Tuning a nanobody against DNA polymerase V

Target, DNA polymerase V (possibly a single domain): MPRRYEIHIAFRDSIKIAANGRRTVATVDFVAALSKYNHEFTLAEANCWIENYQHSFRDISTEEGERRTFRLYNPNNGGF

Starting nanobody, numbered sequentially along the chain: QVQLVESGGGLVQAGGSLRLSCAASGFTSTDLKYRWYRQAPGKEREWVAAISSRTGFTYYADSVKGRFTISRDNAKNTVYLQMNSLKPEDTAVYYCNVIAFYDDDTYAEYWGQGTQVTVSA

The two are predicted to dock like this:
């Protein structure tokens, strides 16, 4: 679906890569990226979307509230 | 070994309530994200709700917000889905899902077998 496709692109565009190679997304950056595609999400809606569609990203935030930080984890190929 | 066992499904009239349980065992991680999904006949599986064991935040699909409540009993290692004001369109097999995060920066995904919920008009 075209609208879903743009949301996934905005998510990819919001990924930052730290010096140690770890990939993170801040909710505020994701909302900003969505706005460039004319998708006006609240922080809560953006967090909800991440939890629904990006299960490999772990919430690593140290703060309370809706301004979250998620970090990419890799699939465990051993499966167990 | 990891196991997820759902229970609490059944037949209920519209407007009624059910409480689903997902008993989790065998996990070595304490950083678990519990999710409920559902699948109606002939339709794709859809996400319903999530709760993080680490942060306690809960999330809901728009179709169930205000009617369903996800909660966790840490002592029993069990997650619940309280379903109120049930509608015939809530009829589905409900699945428990867990994402376990590990210290080596990996995750694993697990599914339960499902429990049937049928809401009659």
């Amino acid at each position: 679906m075209p609208r879903r496709y743009e949301i996934h692109i905005a998510f990819r565009d919001s990924i930052k890569i730290a010096a140690n190679g770890r990939r993170t997304v801040a909710t505020v950056d994701f909302v900003a990226a969505l706005s460039k595609y004319n998708h006006e999400f609240t922080l809560a809606e953006a967090n909800c979307w991440i939890e629904n569609y990006q299960h490999s990203f772990r919430d690593i935030s140290t703060e309370e509230g809706e301004r979250r930080t998620f970090r990419l984890y890799n699939p465990n190929n051993g499966g167990f | 070994q990891v196991q997820l066992v759902e229970s609490g499904g059944g037949l209920v009239q519209a407007g009624g309530s059910l409480r689903l349980s997902c008993a989790a065992s065998g996990f070595t991680s304490t950083d678990l994200k519990y999710r409920w999904y559902r699948q109606a006949p002939g339709k794709e599986r859809e996400w319903v709700a999530a709760i993080s064991s680490r942060t306690g935040f809960t999330y809901y699909a728009d179709s169930v917000k205000g009617r369903f409540t996800i909660s966790r009993d840490n002592a029993k290692n069990t997650v619940y889905l309280q379903m109120n004001s049930l509608k015939p369109e809530d009829t589905a097999v409900y699945y428990c899902n867990v994402i376990a995060f590990y210290d080596d920066d990996t995750y694993a995904e697990y599914w339960g077998q499902g429990t049937q919920v049928t809401v009659s008009a």

All structures and changes in binding described here were predicted by computation, not measured.

The first mutant was R54S+Y102V. In the nanobody's CDR2, Arg54 had formed a salt bridge and a backbone hydrogen bond with target Asp59 and rested against Ile60, though close to the like charges of Arg58 and Arg68. Tyr102, in CDR3, had only grazed target Tyr73 and Asn76. The modelled interaction got weaker. Ser54 hardly reached Asp59 and Val102 made no lasting contact, losses that apparently outweighed new bonds from the nanobody's Asp104 to target Arg22 and Arg71.

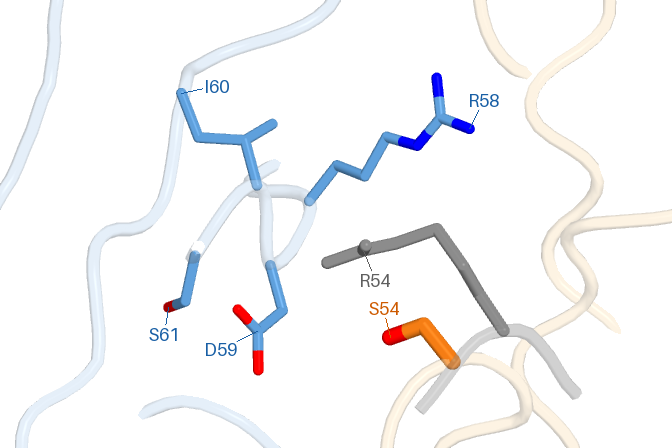
R54S near target Arg58, Asp59 and Ile60, with the old side chain gray, the new one orange and target residues blue. Throughout, dashed lines are the polar contacts of just the one model drawn; the description keeps to bonds found in a majority of the models.

D31Q+F57E+F101E+D105Y altered all three CDRs. Asp31 had paired with target Arg58, and Asp105 with target Arg22 and Arg71. The nanobody's Phe57 had leaned on target Arg68, and Phe101 on target Phe57, Arg58 and Tyr73. The modelled interaction became much weaker. No reliable pose emerged, so removing salt bridges and aromatic rings together is only a plausible explanation.

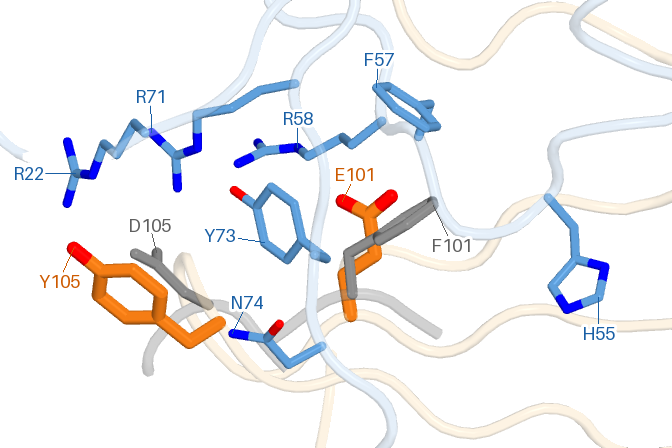
D105Y and F101E overlaid on the parent's pose, near target Arg22, Arg58, Arg71 and Tyr73.

R54Y+F57Y put tyrosines at the CDR2 positions facing target Asp59 and Arg68, respectively. This left the modelled interaction about the same. Tyr54 lay against target Arg58 and Ile60, while Tyr57 kept the Arg68 contact and hydrogen-bonded to the target's Gly65 backbone. These gains may have offset the lost salt bridge. The starting design remained the parent sequence.

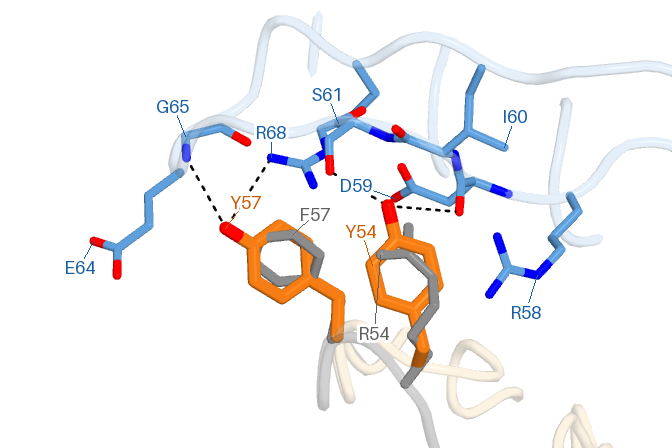
R54Y and F57Y near target Arg58, Ile60, Gly65 and Arg68.

Next came Y107A+E109D in CDR3. Tyr107 had nestled among target His55, Ser56, Tyr73, Asn74 and Pro75, its backbone bonded to those of Asn74 and Asn76; Glu109 had just brushed His55. A much weaker modelled interaction followed. Ala107 kept the backbone bonds but none of the packing, and Asp109 had no steady partner, suggesting that backbone pairing alone was insufficient.

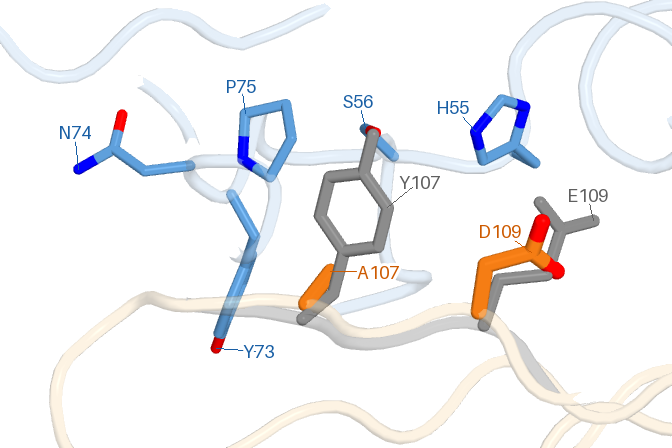
Y107A and E109D beside target His55, Ser56, Tyr73 and Pro75.

Y107F+E109D changed the same two residues, this time taking only the hydroxyl from the ring beside target Tyr73 and Pro75. The modelled interaction weakened, though less than with alanine. Phe107 retained the tyrosine's contacts, and since both mutants shared E109D, their difference points to the ring's value. The remaining deficit could reflect the hydroxyl, E109D, or the lost packing between the nanobody's Lys33 and target Glu51.

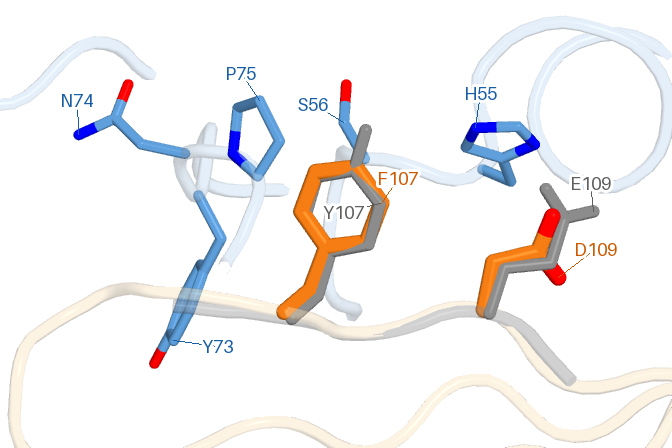
Y107F and E109D beside target His55, Ser56, Tyr73 and Pro75.

K33R+F57L+F101W+D105S replaced the CDR1 lysine paired with target Glu51, the rings against target Arg68 and Tyr73, and the aspartate bridging target Arg22 and Arg71. The modelled interaction got stronger, and this mutant became the parent sequence. Arg33 kept its salt bridge and added a hydrogen bond to the target's Phe57 backbone, Leu57 still met Arg68, and Trp101 extended to target Ser56, to which Tyr107 now hydrogen-bonded. Ser105 traded its predecessor's salt bridges for a hydrogen bond to Arg71. Broader packing and new hydrogen bonds may have helped, but no single mutation can be credited.

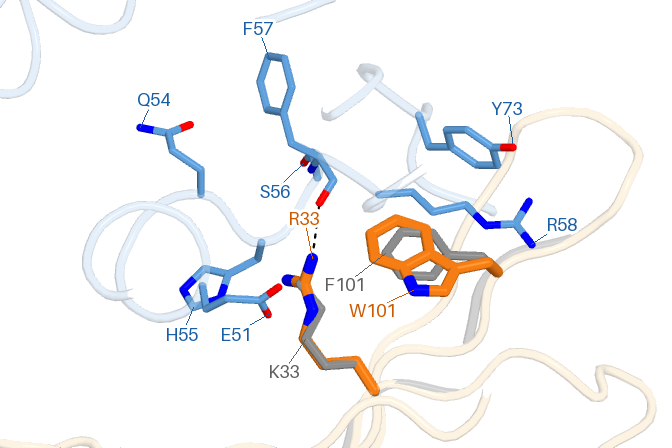
F101W and K33R near target Glu51, Ser56, Phe57, Arg58 and Tyr73.

W101F+Y102D+S105D+Y107S concentrated on CDR3, where Trp101 and Tyr107 both contacted target Ser56 and Tyr73, Tyr102 skimmed the surface, and Ser105 bonded to target Arg71. The modelled interaction was far weaker. Phe101 kept the tryptophan's partners, Asp102 stayed peripheral and Asp105 regained its salt bridges. Ser107, however, held on only through its backbone, making the missing ring the likeliest cause.

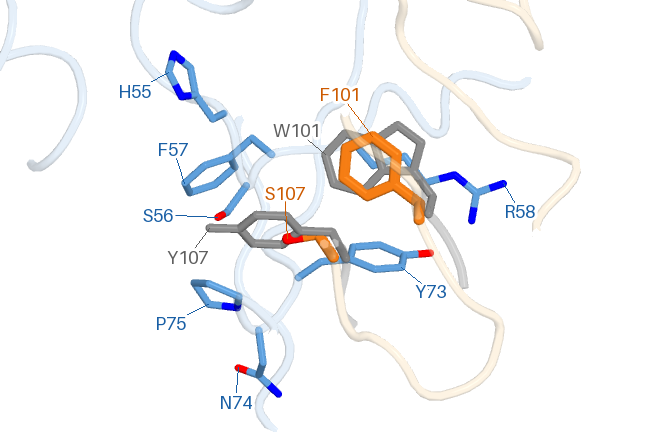
Y107S and W101F near target Ser56, Arg58, Tyr73 and Pro75.

R35N+W101Q+Y102W+S105Q replaced Arg35, a CDR1 residue lying against target His55, along with the tryptophan over target Arg58 and Tyr73, the peripheral Tyr102 and the serine at target Arg71. Here the modelled interaction weakened sharply. The mutant could not be placed with confidence; losing the aromatic surface at position 101 may have contributed.

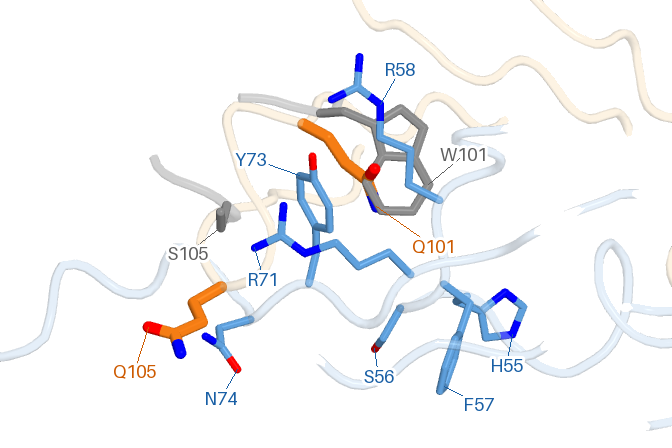
W101Q and S105Q overlaid on the parent's pose, near target Arg58, Arg71 and Tyr73.

R54L+L57Y+W101Q+A108Q changed the CDR2 residues touching target Asp59 and Arg68, the same tryptophan, and Ala108, which lightly touched target Asn76. The result was a much weaker modelled interaction. The pose shifted and Arg33 lost its salt bridge to target Glu51. Tyr57 reached target Gly65, but Leu54 and Gln101 lay only against Arg58, and Gln108 found no stable partner. Without the ring at 101 and the bonds to Asp59, the nanobody may have been poorly anchored.

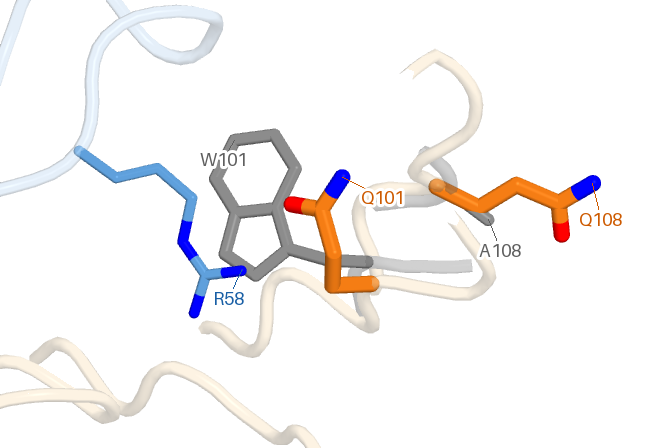
W101Q and A108Q with target Arg58, the parent nanobody overlaid on the mutant's pose.

W101F+S105D+T106G+Y107A combined a return to the starting residues facing target Arg58 and Arg71 with trimming of Thr106, which rested on target Asn76, and Tyr107, beside target Pro75. The modelled interaction got much weaker. Phe101 and Asp105 engaged their familiar partners, but Gly106 made only glancing contacts and Ala107 only backbone bonds. Salt bridges apparently could not replace that packing.

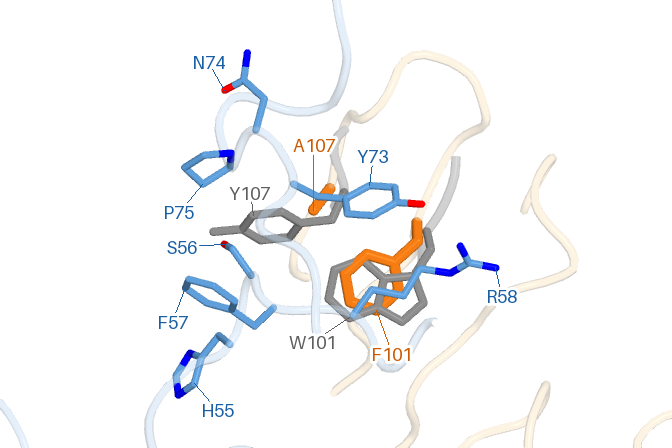
Y107A and W101F near target Ser56, Arg58, Tyr73 and Pro75.

In D31Q+L57Y+I99L+T106S, the outgoing residues had respectively paired with target Arg58, leaned on Arg68, grazed His55 and rested on Asn76. The modelled interaction came out far weaker. Gln31 kept a hydrogen bond without the charge pairing, Ser106 touched the target only lightly, and Arg33 and Trp101 lost their hold on target Phe57. Yet Tyr57 and Leu99 gained contacts, so the size of the drop is not fully explained.

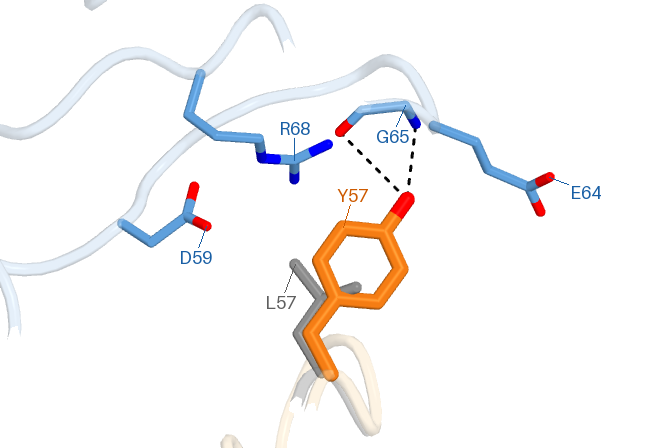
L57Y near target Asp59, Glu64, Gly65 and Arg68.

D31E+I99M+Y102R+S105T changed the partners of target Arg58 and Arg71, plus the residues skimming target His55 and Tyr73. Again the modelled interaction weakened greatly. With no trustworthy pose, the cause stayed open, although Arg102 would have added positive charge near an arginine-rich surface.

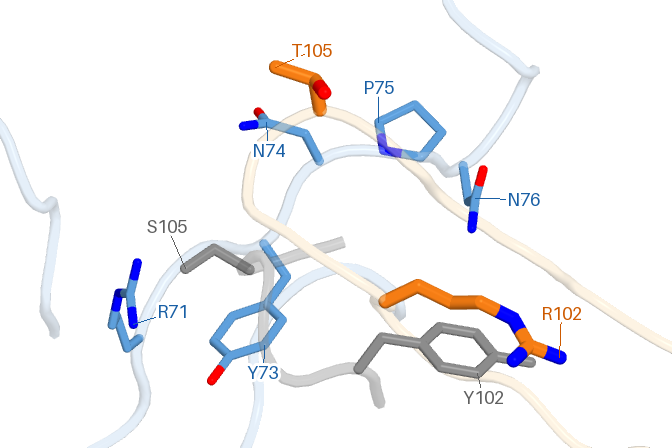
S105T and Y102R overlaid on the parent's pose, near target Arg71, Tyr73 and Asn76.

S105G+Y107E removed the hydroxyl bonded to target Arg71 and the ring between target Ser56 and Pro75. This made the modelled interaction much weaker. Gly105 kept only its backbone bond, and Trp101 lost contact with target Ser56 and Phe57. Glu107 preserved most of the tyrosine's contacts, but a flexible, charged chain probably filled the site less well than a flat ring.

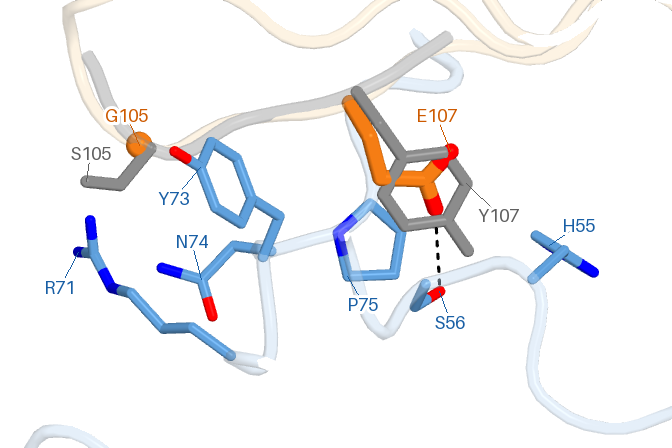
Y107E and S105G near target Ser56, Arg71, Tyr73 and Pro75.

S105F+Y107V changed the same serine and tyrosine, whose backbones both paired with target Asn74. The modelled interaction was far weaker, with no dependable pose. Valine may have been too short to replace the ring, and phenylalanine offered no hydrogen-bonding group to target Arg71.

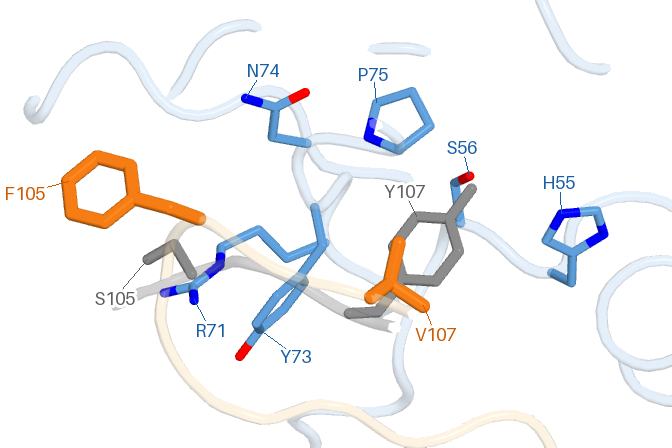
Y107V and S105F near target Ser56, Arg71, Tyr73 and Pro75.

W101Y+S105E replaced the tryptophan spanning target Ser56, Phe57, Arg58 and Tyr73 and the serine bonded to Arg71. The modelled interaction strengthened, making this the new parent sequence. Tyr101 still lay against Arg58 and Tyr73 and hydrogen-bonded to the target's His55 backbone. Glu105 formed salt bridges with target Arg22 and Arg71 and, being longer than aspartate, also pressed against Arg22 and Tyr73. Either mutation, or both, could account for the gain.

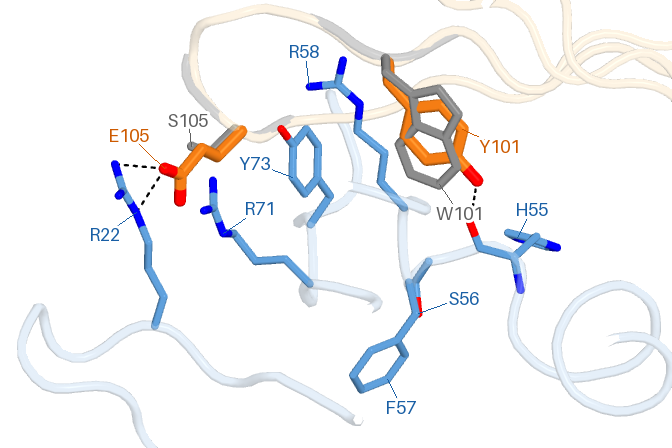
W101Y and S105E near target Arg22, His55, Arg58, Arg71 and Tyr73.

I99Q+Y102F+T106H+A108M altered Ile99, against target His55, Thr106, now hydrogen-bonded to target Asn76, and the lightly engaged Tyr102 and Ala108. The modelled interaction became much weaker. Gln99 bonded to the His55 backbone and Met108 reached target Asn76, Gly79 and Phe80, but His106 lacked the threonine's hydrogen bond and Phe102 made no steady contact. The nanobody's Arg54 also lost its salt bridge to target Asp59, suggesting that the disturbance spread beyond CDR3.

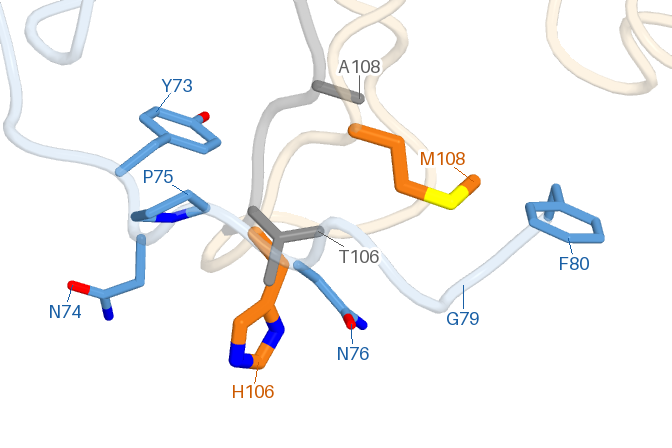
T106H and A108M near target Asn76, Gly79 and Phe80.

The best design overall carried K33R+F57L+F101Y+D105E relative to the start, with a stronger modelled interaction and a confidently predicted interface.

Final nanobody: QVQLVESGGGLVQAGGSLRLSCAASGFTSTDLRYRWYRQAPGKEREWVAAISSRTGLTYYADSVKGRFTISRDNAKNTVYLQMNSLKPEDTAVYYCNVIAYYDDETYAEYWGQGTQVTVSA

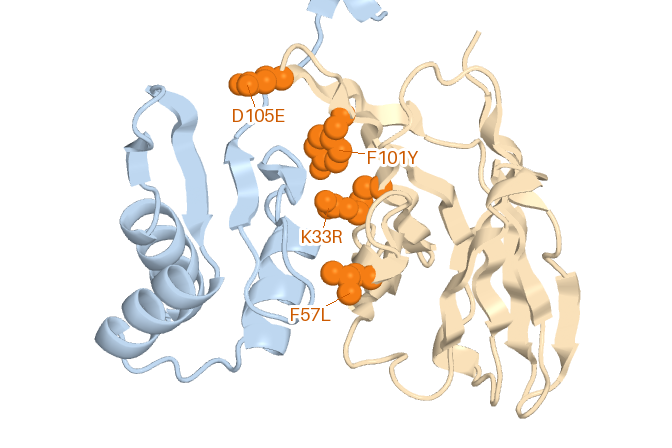
The final complex, with the target pale blue, the nanobody pale orange and side chains that differ from the start as orange spheres.

The predictions favor a nanobody with aromatic rings at two CDR3 positions: tyrosine at 107, against target His55, Ser56, Tyr73 and Pro75, and tyrosine or tryptophan at 101, against target Arg58 and Tyr73. The CDR3 backbone should stay paired with target Asn74 and Asn76. Position 105 suits an acid, best represented by glutamate, facing target Arg22 and Arg71, though serine was tolerated. Asp31 and Arg33 complement target Arg58 and Glu51, while positions 54 and 57 allow more variety. The nanobody's Trp47 and Tyr59 covered the target helix around Cys48 but were never varied.

The predictions disfavor non-aromatic residues at 101 or 107 and bulky aromatics at 105, and every mutant that replaced Asp31, Ile99 or Thr106 also fared poorly. Because mutations always came in groups, these preferences are inferences, with the ring at 107 the best supported.